Designing a small helical binder for a Legionella peptidase M15C protein

How can a helical binder hold a surface made mostly of loops, where oily side chains sit among charges and exposed backbone? It must cover the nonpolar groups without depriving the polar ones of partners. That is the problem at this site on a peptidase M15C domain-containing protein from Legionella.

Target sequence: MMLKHWLFAGIGLIGLYVNVSDASLGSATQPFYSQIRSIPKSLQTQMKQYTWHKDCPVTLEQLAYVELSYWGFDRHPHQGALIVSKDLAQEVVDIFQTLFQQQFLIQSMMPIEQFYGNEMASMAANNTSAFHCRPVTDRPYEFSQHSYGRAIDINPVLNPYINIIKTIKILPAQGEAHLNRNEAVPGKIIEGDMAYQAFITQNWDWGGYWYDVKDYQHFEKRANGEKRNIYGYDDFLYKK

Starting binder: MRRLSRFRRSRKFRRLRRRLKILYRDMGLSEDELFEIFIGMLEKAGVGFKDEDEARDFMKEVLREIEE

Predicted structure:
Amino acid sequence: MMLKHWLFAGIGLIGLYVNVSDASLGSATQPFYSQIRSIPKSLQTQMKQYTWHKDCPVTLEQLAYVELSYWGFDRHPHQGALIVSKDLAQEVVDIFQTLFQQQFLIQSMMPIEQFYGNEMASMAANNTSAFHCRPVTDRPYEFSQHSYGRAIDINPVLNPYINIIKTIKILPAQGEAHLNRNEAVPGKIIEGDMAYQAFITQNWDWGGYWYDVKDYQHFEKRANGEKRNIYGYDDFLYKK
Amino acid sequence: MRRLSRFRRSRKFRRLRRRLKILYRDMGLSEDELFEIFIGMLEKAGVGFKDEDEARDFMKEVLREIEE
Repeated sequence: MMLKHWLFAGIGLIGLYVNVSDASLGSATQPFYSQIRSIPKSLQTQMKQYTWHKDCPVTLEQLAYVELSYWGFDRHPHQGALIVSKDLAQEVVDIFQTLFQQQFLIQSMMPIEQFYGNEMASMAANNTSAFHCRPVTDRPYEFSQHSYGRAIDINPVLNPYINIIKTIKILPAQGEAHLNRNEAVPGKIIEGDMAYQAFITQNWDWGGYWYDVKDYQHFEKRANGEKRNIYGYDDFLYKK
Repeated sequence: MRRLSRFRRSRKFRRLRRRLKILYRDMGLSEDELFEIFIGMLEKAGVGFKDEDEARDFMKEVLREIEE
């Protein structure tokens, strides 16, 4: 044998070619599928109409279309897609491969264009989404990290956005049924659980930590390598 | 004049109390997490305090009232 002791020392080089493919061969029932590609022309046209405009902080060429397998609440595999910054595309694949391997349930994963740019409809449908050029919720002069392709919202009904300090706002409104963050149900993100860990170990920031709002659906990774101020943009002068 | 006494009768305090109740009762946040948010709410209401112990004692008093 060449090497069964080919222990393959240069193996970094030989990589054990053997089986570095994703877990598709090791999956008992369903392989994880993923593909990173340019945004299809037809989708670019829809984005220019609904979710992107020339004043956005990134160009369409800076974004990637990432196709991903996920488990639905029907406990069957589905294919979805996220639009994210090109430099994050591979780690988004790695994160969602982990979620798939652990059978984390996702309602749907459709670009916001399927909702005609209506973010409230997308959230009310419990849709997992990423790119949308818009301001931070309740802060009209700050671009959201979604506008940079650097944020992902997961199962928004199960993981609501809650603004407590300035107002009492729960987005989507259906998320009022899921305020209790000590109650674990499929598709809910709780601090320390496997979905949380899949993002945090890749150095993403979680909106559930923030003190000016609780944004339980939201993960982001800022280009400058820093995290958002946990007390918000300019609301907690005491801690500054 | 009692600054905290006047504040406790204000509309600002009623909004603060309602928000704290949601965070505490409905969301189940820990006392330490509640305190970090509570400080922000006091700052927005323009309420000063001597030190963190005073603010935390005030929060605990409000939480006890919410449980009643």

The binder has 68 residues, so every higher number below belongs to the target. Its second helix lies along the target's Ile162 to Ile168 stretch and reaches Leu179, while its third faces Tyr211 and the region from Tyr231 to Lys239. All structures and outcomes here are computational predictions, with no laboratory measurement behind them. Each variant is compared with the baseline, the best design up to that point.

1. What happens with the larger aromatic side chains of Ile37Tyr, in the third helix, and Phe49Trp, in the following loop? Predicted binding is greatly reduced. Tyr37 keeps the isoleucine's contact with the target's Tyr211, hydrogen bonds to its backbone and reaches Ile165 and Lys214. Trp49, however, leaves Tyr238, and the binder's Arg19 and Glu43 lose contacts too. Extra bulk may disturb the fit, though neither replacement can be singled out.

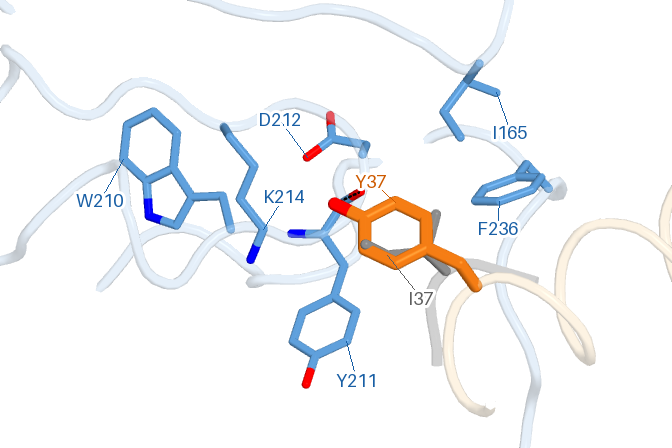
Ile37Tyr near the target's Ile165, Tyr211 and Lys214, with the old side chain gray, the new one orange and target residues blue. Only one of the repeated predictions is pictured each time, with dashes for its possible hydrogen bonds; the discussion ignores those that don't recur across predictions.

2. Does Ser30Pro, in the loop between the second and third helices, make a difference? Predicted binding is essentially unchanged. Neither serine nor the more rigid proline holds a lasting contact with the target. Elsewhere, the binder's Asp26 meets Leu179 and Phe49 leaves Tyr238, with no evident net effect.

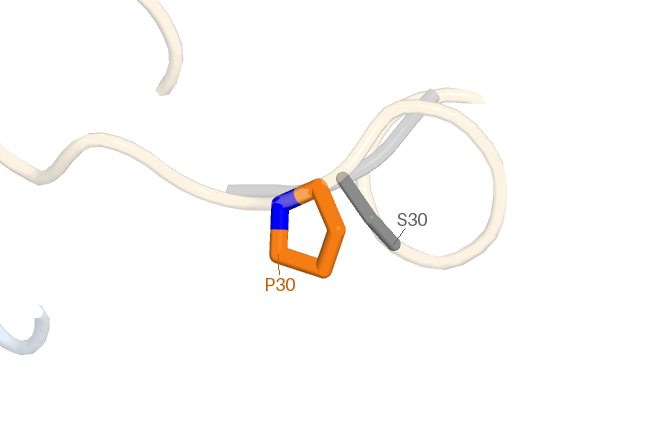
Ser30Pro, with no target residue close enough to be drawn.

3. How does the binder respond to Arg19Trp in the second helix together with Glu36Ile in the third? The predicted effect is negative. Arg19 hydrogen bonds to the backbone of the target's Ile164 and Lys166, whereas tryptophan lies against Ile168, Ile170 and Leu179, and the binder shifts its pose. Ile36 touches Tyr211, Tyr231 and Tyr238 but cannot keep the glutamate's hydrogen bond to Tyr231 or salt bridge to Lys239. The added nonpolar contact apparently fails to repay the lost polar bonds.

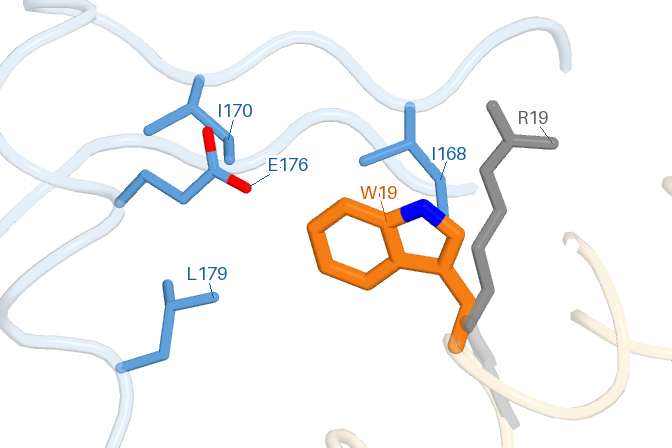
Arg19Trp with the target's Ile168, Ile170 and Leu179, the old binder superposed on the new pose.

4. What about Arg19Lys alone? Predicted binding stays about the same. Lysine still lies along the target's Thr167 and Ile168, also touches Ile164, and hydrogen bonds to the backbone of Ile165 in place of the arginine's partners. A long side chain with a positive, hydrogen-donating tip seems sufficient for this loop.

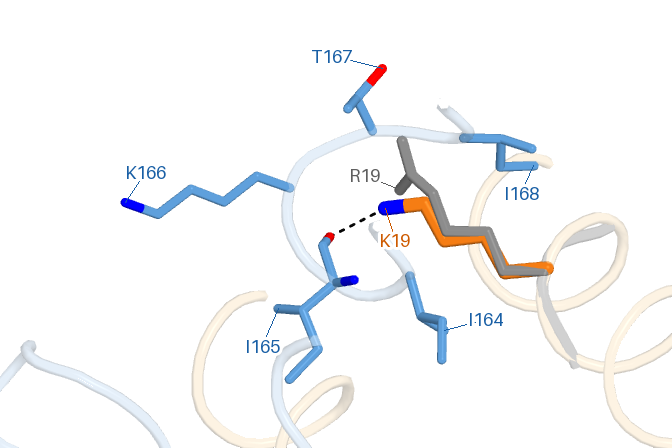
Arg19Lys beside the target loop from Ile164 to Ile168.

5. What follows from pairing Arg18Leu, in the second helix, with Glu36Asp? The pair is predicted to impair binding. Leu18 reaches the target's Ile168, where arginine has no stable contact. The shorter Asp36 hydrogen bonds to Tyr211 but gives up Tyr231 and Lys239, while the binder's Glu43 and Phe49 lose Tyr238. The losses cluster around the third helix, which casts suspicion on the aspartate.

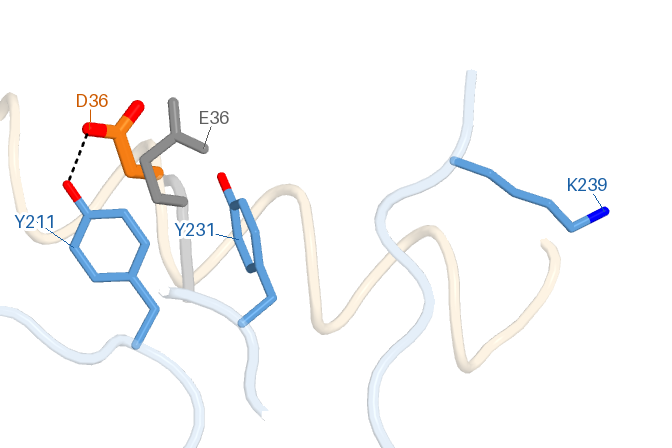
Glu36Asp with the target's Tyr211, Tyr231 and Lys239.

6. And Leu23His in the second helix, combined with Glu43Arg in the third? The predicted effect is strongly negative. In the baseline, Leu23 rests against the target's Ile164, and Glu43 lies along Phe236 to Tyr238, accepting backbone hydrogen bonds. The variant has no reliable modelled pose. A polar ring beside isoleucine or a reversed charge could each be responsible, but there are no new contacts to judge by.

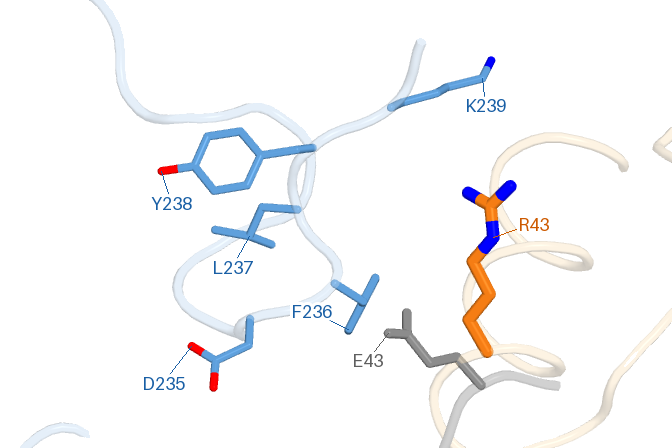
Glu43Arg with the target's Asp235 to Lys239.

7. How much does Ile22Gln, in the second helix, matter? Predicted binding falls sharply. Ile22 makes a nonpolar contact with the target's Ile168, and with glutamine the binder can no longer be placed with confidence. This replacement comes alone, so the position clearly matters, probably because an amide is a poor partner for isoleucine, or because it unsettles the binder itself.

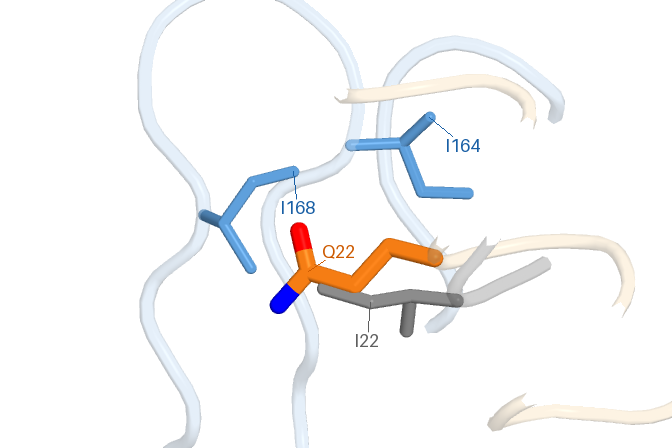
Ile22Gln with the target's Ile164 and Ile168.

8. What do Ile39Thr and Glu43His, both in the third helix, do together? They leave predicted binding about where it was. Thr39 only grazes the target's Tyr238, which isoleucine contacts firmly. His43 retains Tyr238 but drops Phe236, Leu237 and the backbone hydrogen bonds, and the binder's Phe49 also leaves Tyr238. This edge of the site appears tolerant of change.

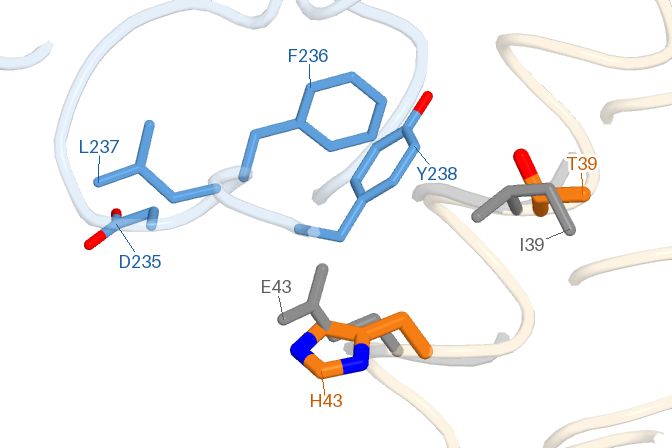
Ile39Thr and Glu43His near the target's Phe236, Leu237 and Tyr238.

9. Where does Arg19Glu lead when joined by Gly40Ser in the third helix? Predicted binding is much reduced. Glu19 keeps only the target's Ile168 and loses the backbone hydrogen bonds, as expected of a carboxylate, which cannot donate to carbonyls. Gly40 brushes Phe236, and serine makes similarly faint contact with Ile165, Tyr231 and Tyr238. The charge reversal is a plausible cause, but the serine may contribute.

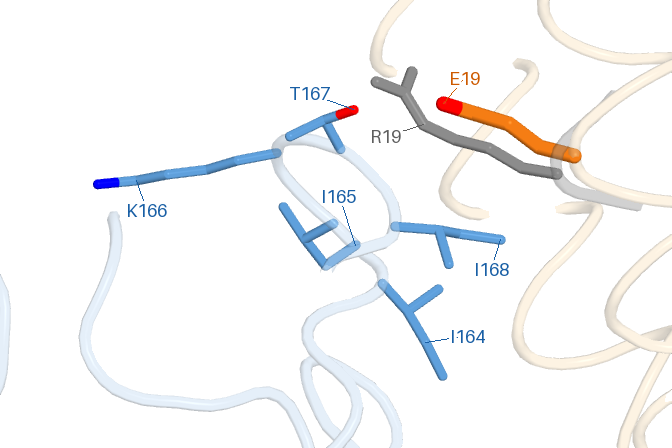
Arg19Glu beside the target's Ile164 to Ile168.

10. What does Glu36Asp do by itself? It is predicted to impair binding. Aspartate again bonds to the target's Tyr211 while losing the hydrogen bond to Tyr231 and the salt bridge to Lys239, and contacts of the binder's Glu43 and Phe49 fall away. The charge is the same, so reach is the likely issue. This replacement could account for the result of variant 5.

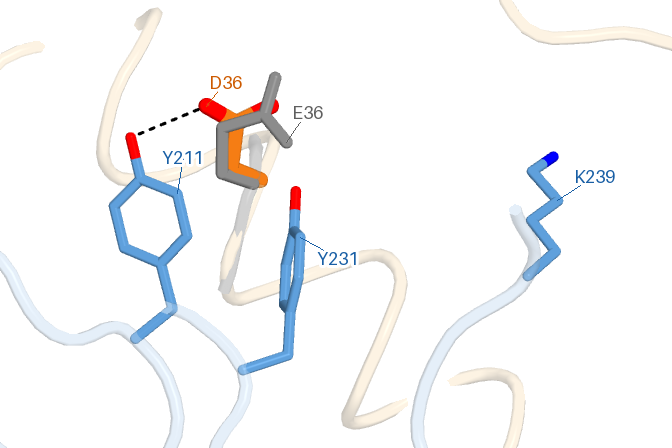
Glu36Asp among the target's Tyr211, Tyr231 and Lys239.

11. What comes of Leu23Ala with Glu43Gln? Predicted binding is improved, and this variant becomes the baseline. Alanine keeps only a faint touch on the target's Ile164. Gln43 lies against Phe236 and Leu237 without the glutamate's backbone hydrogen bonds. The binder's Asp26 gains Leu179, while Arg19 loses its bond to Lys166. These contacts do not explain the gain. Removing a negative charge near the target's Asp234 and Asp235 might help, as might less bulk at position 23, but neither is tested alone.

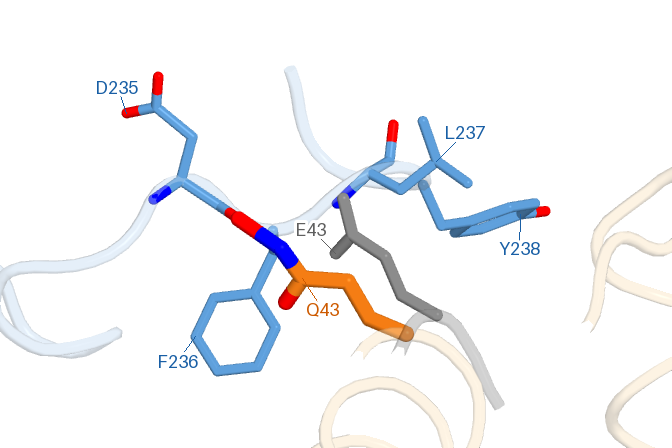
Glu43Gln with the target's Asp235 to Tyr238.

12. What is the effect of Gly40Leu on this baseline? The predicted effect is positive, and Leu40 is carried forward. Glycine only skims the target's Ile165 and Phe236, whereas leucine settles against both and also reaches Tyr211 and Asp212. The binder's Arg18 and Ile37 give up contacts with Ile168 and Ile165, respectively. Leucine probably fills a largely nonpolar gap, and it also favors a helix more than glycine does.

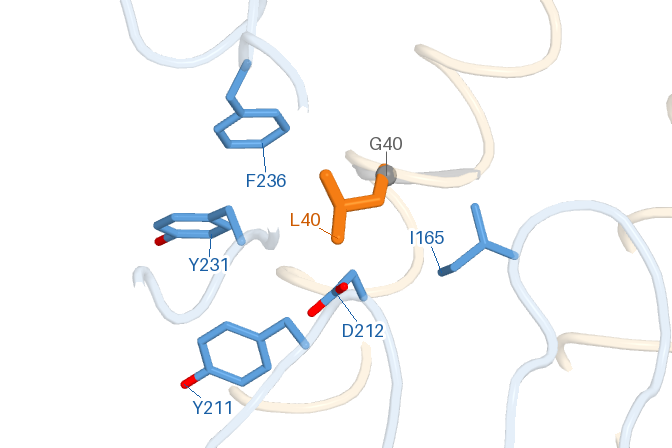
Gly40Leu among the target's Ile165, Tyr211, Asp212 and Phe236.

13. How does Met27Ile, at the end of the second helix, fare alongside Glu36Asp? Predicted binding is reduced. The shorter, branched isoleucine keeps the target's Ile162 and Tyr216 and the backbone bond to Arg181, but loses the methionine's contacts with Leu179 and Lys214. Asp36 touches Tyr211 and Tyr231 without the hydrogen bond to Tyr231. Since aspartate is already unfavorable alone on the starting design, the isoleucine's share is uncertain.

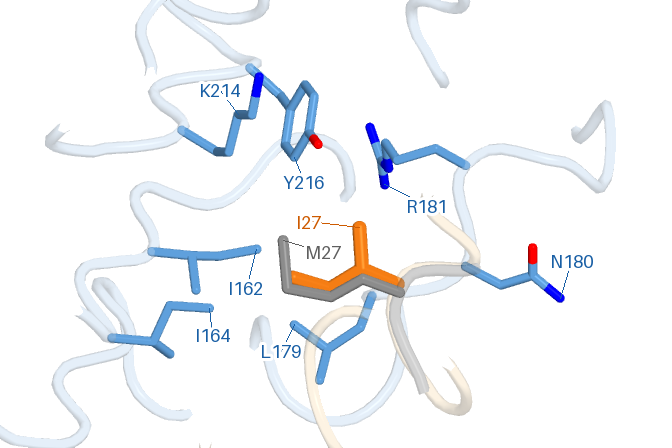
Met27Ile with the target's Ile162, Leu179, Arg181, Lys214 and Tyr216.

14. What about Leu40Phe together with Phe49Met? This combination is predicted to impair binding. Phe40 keeps the target's Ile165, Asp212 and Phe236 but exchanges Tyr211 for Tyr231, and Met49 has only marginal contact with Tyr238. The binder's Arg19 and Lys44 lose Lys166, and Met41 loses Ile164. A rigid ring may fit the gap less well than leucine, although the methionine could share the cost.

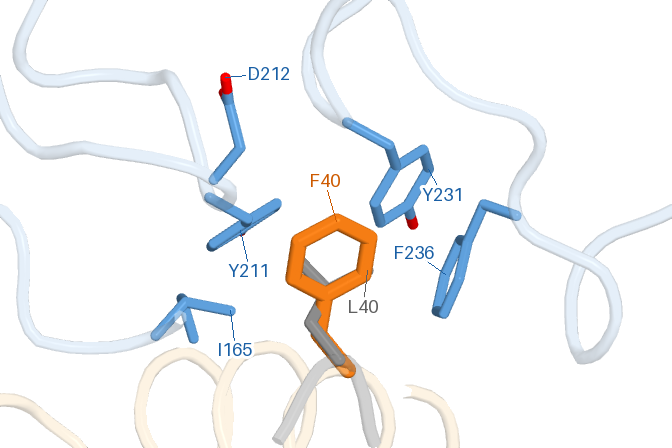
Leu40Phe with the target's Ile165, Tyr211, Asp212, Tyr231 and Phe236.

15. Does reversing a third-helix charge with Lys44Glu change anything? Predicted binding is about the same, so the baseline stands. Glutamate loses the lysine's salt bridge to the target's Asp234 but still lies against Ile165 and Lys166, while the binder's Met27 loses Leu179. The bridge seems to contribute little, perhaps because water competes for it.

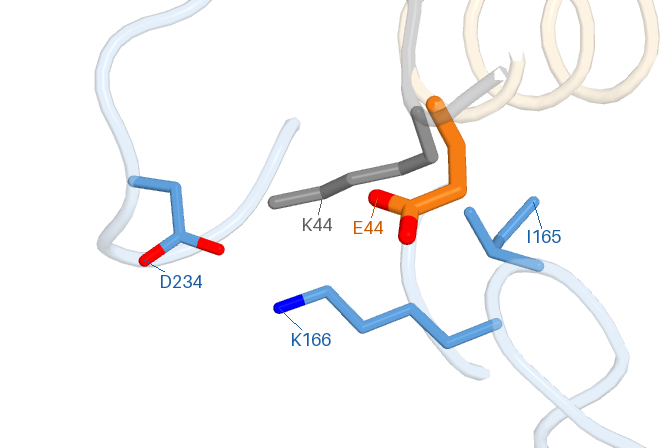
Lys44Glu with the target's Ile165, Lys166 and Asp234.

The best design is variant 12, which carries Leu23Ala, Gly40Leu and Glu43Gln. Its predicted binding is greatly improved over the start, and its interface is modelled with confidence.

Final binder: MRRLSRFRRSRKFRRLRRRLKIAYRDMGLSEDELFEIFILMLQKAGVGFKDEDEARDFMKEVLREIEE

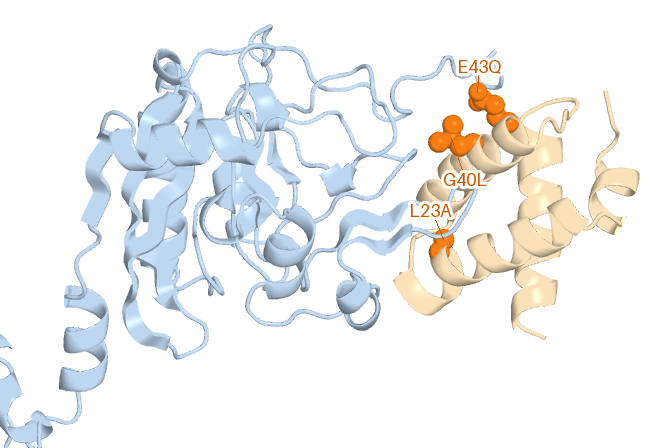
The final complex, with the target pale blue, the binder pale orange and side chains that differ from the start as orange spheres.

What, then, does this target want? The predictions favor a nonpolar side chain at binder position 22 against the target's Ile168, leucine at 40 among Ile165, Tyr211 and Phe236, and glutamate at 36, long enough to bond to Tyr231. Arginine or lysine at 19 serves the backbone of the Ile164 loop. Alanine at 23 and glutamine at 43 are favored as a pair. Met27 by Ile162 and Tyr216, Ile37 by Tyr211 and the Glu33 salt bridge to Lys214 also form part of the interface, though none is tested alone. Positions 30, 39 and 44 tolerate the replacements tried.

The predictions argue most directly against glutamine at 22 and aspartate at 36. From paired replacements, they also counsel caution with tryptophan or glutamate at 19, larger aromatics at 37, 40 and 49, and histidine at 23 combined with arginine at 43.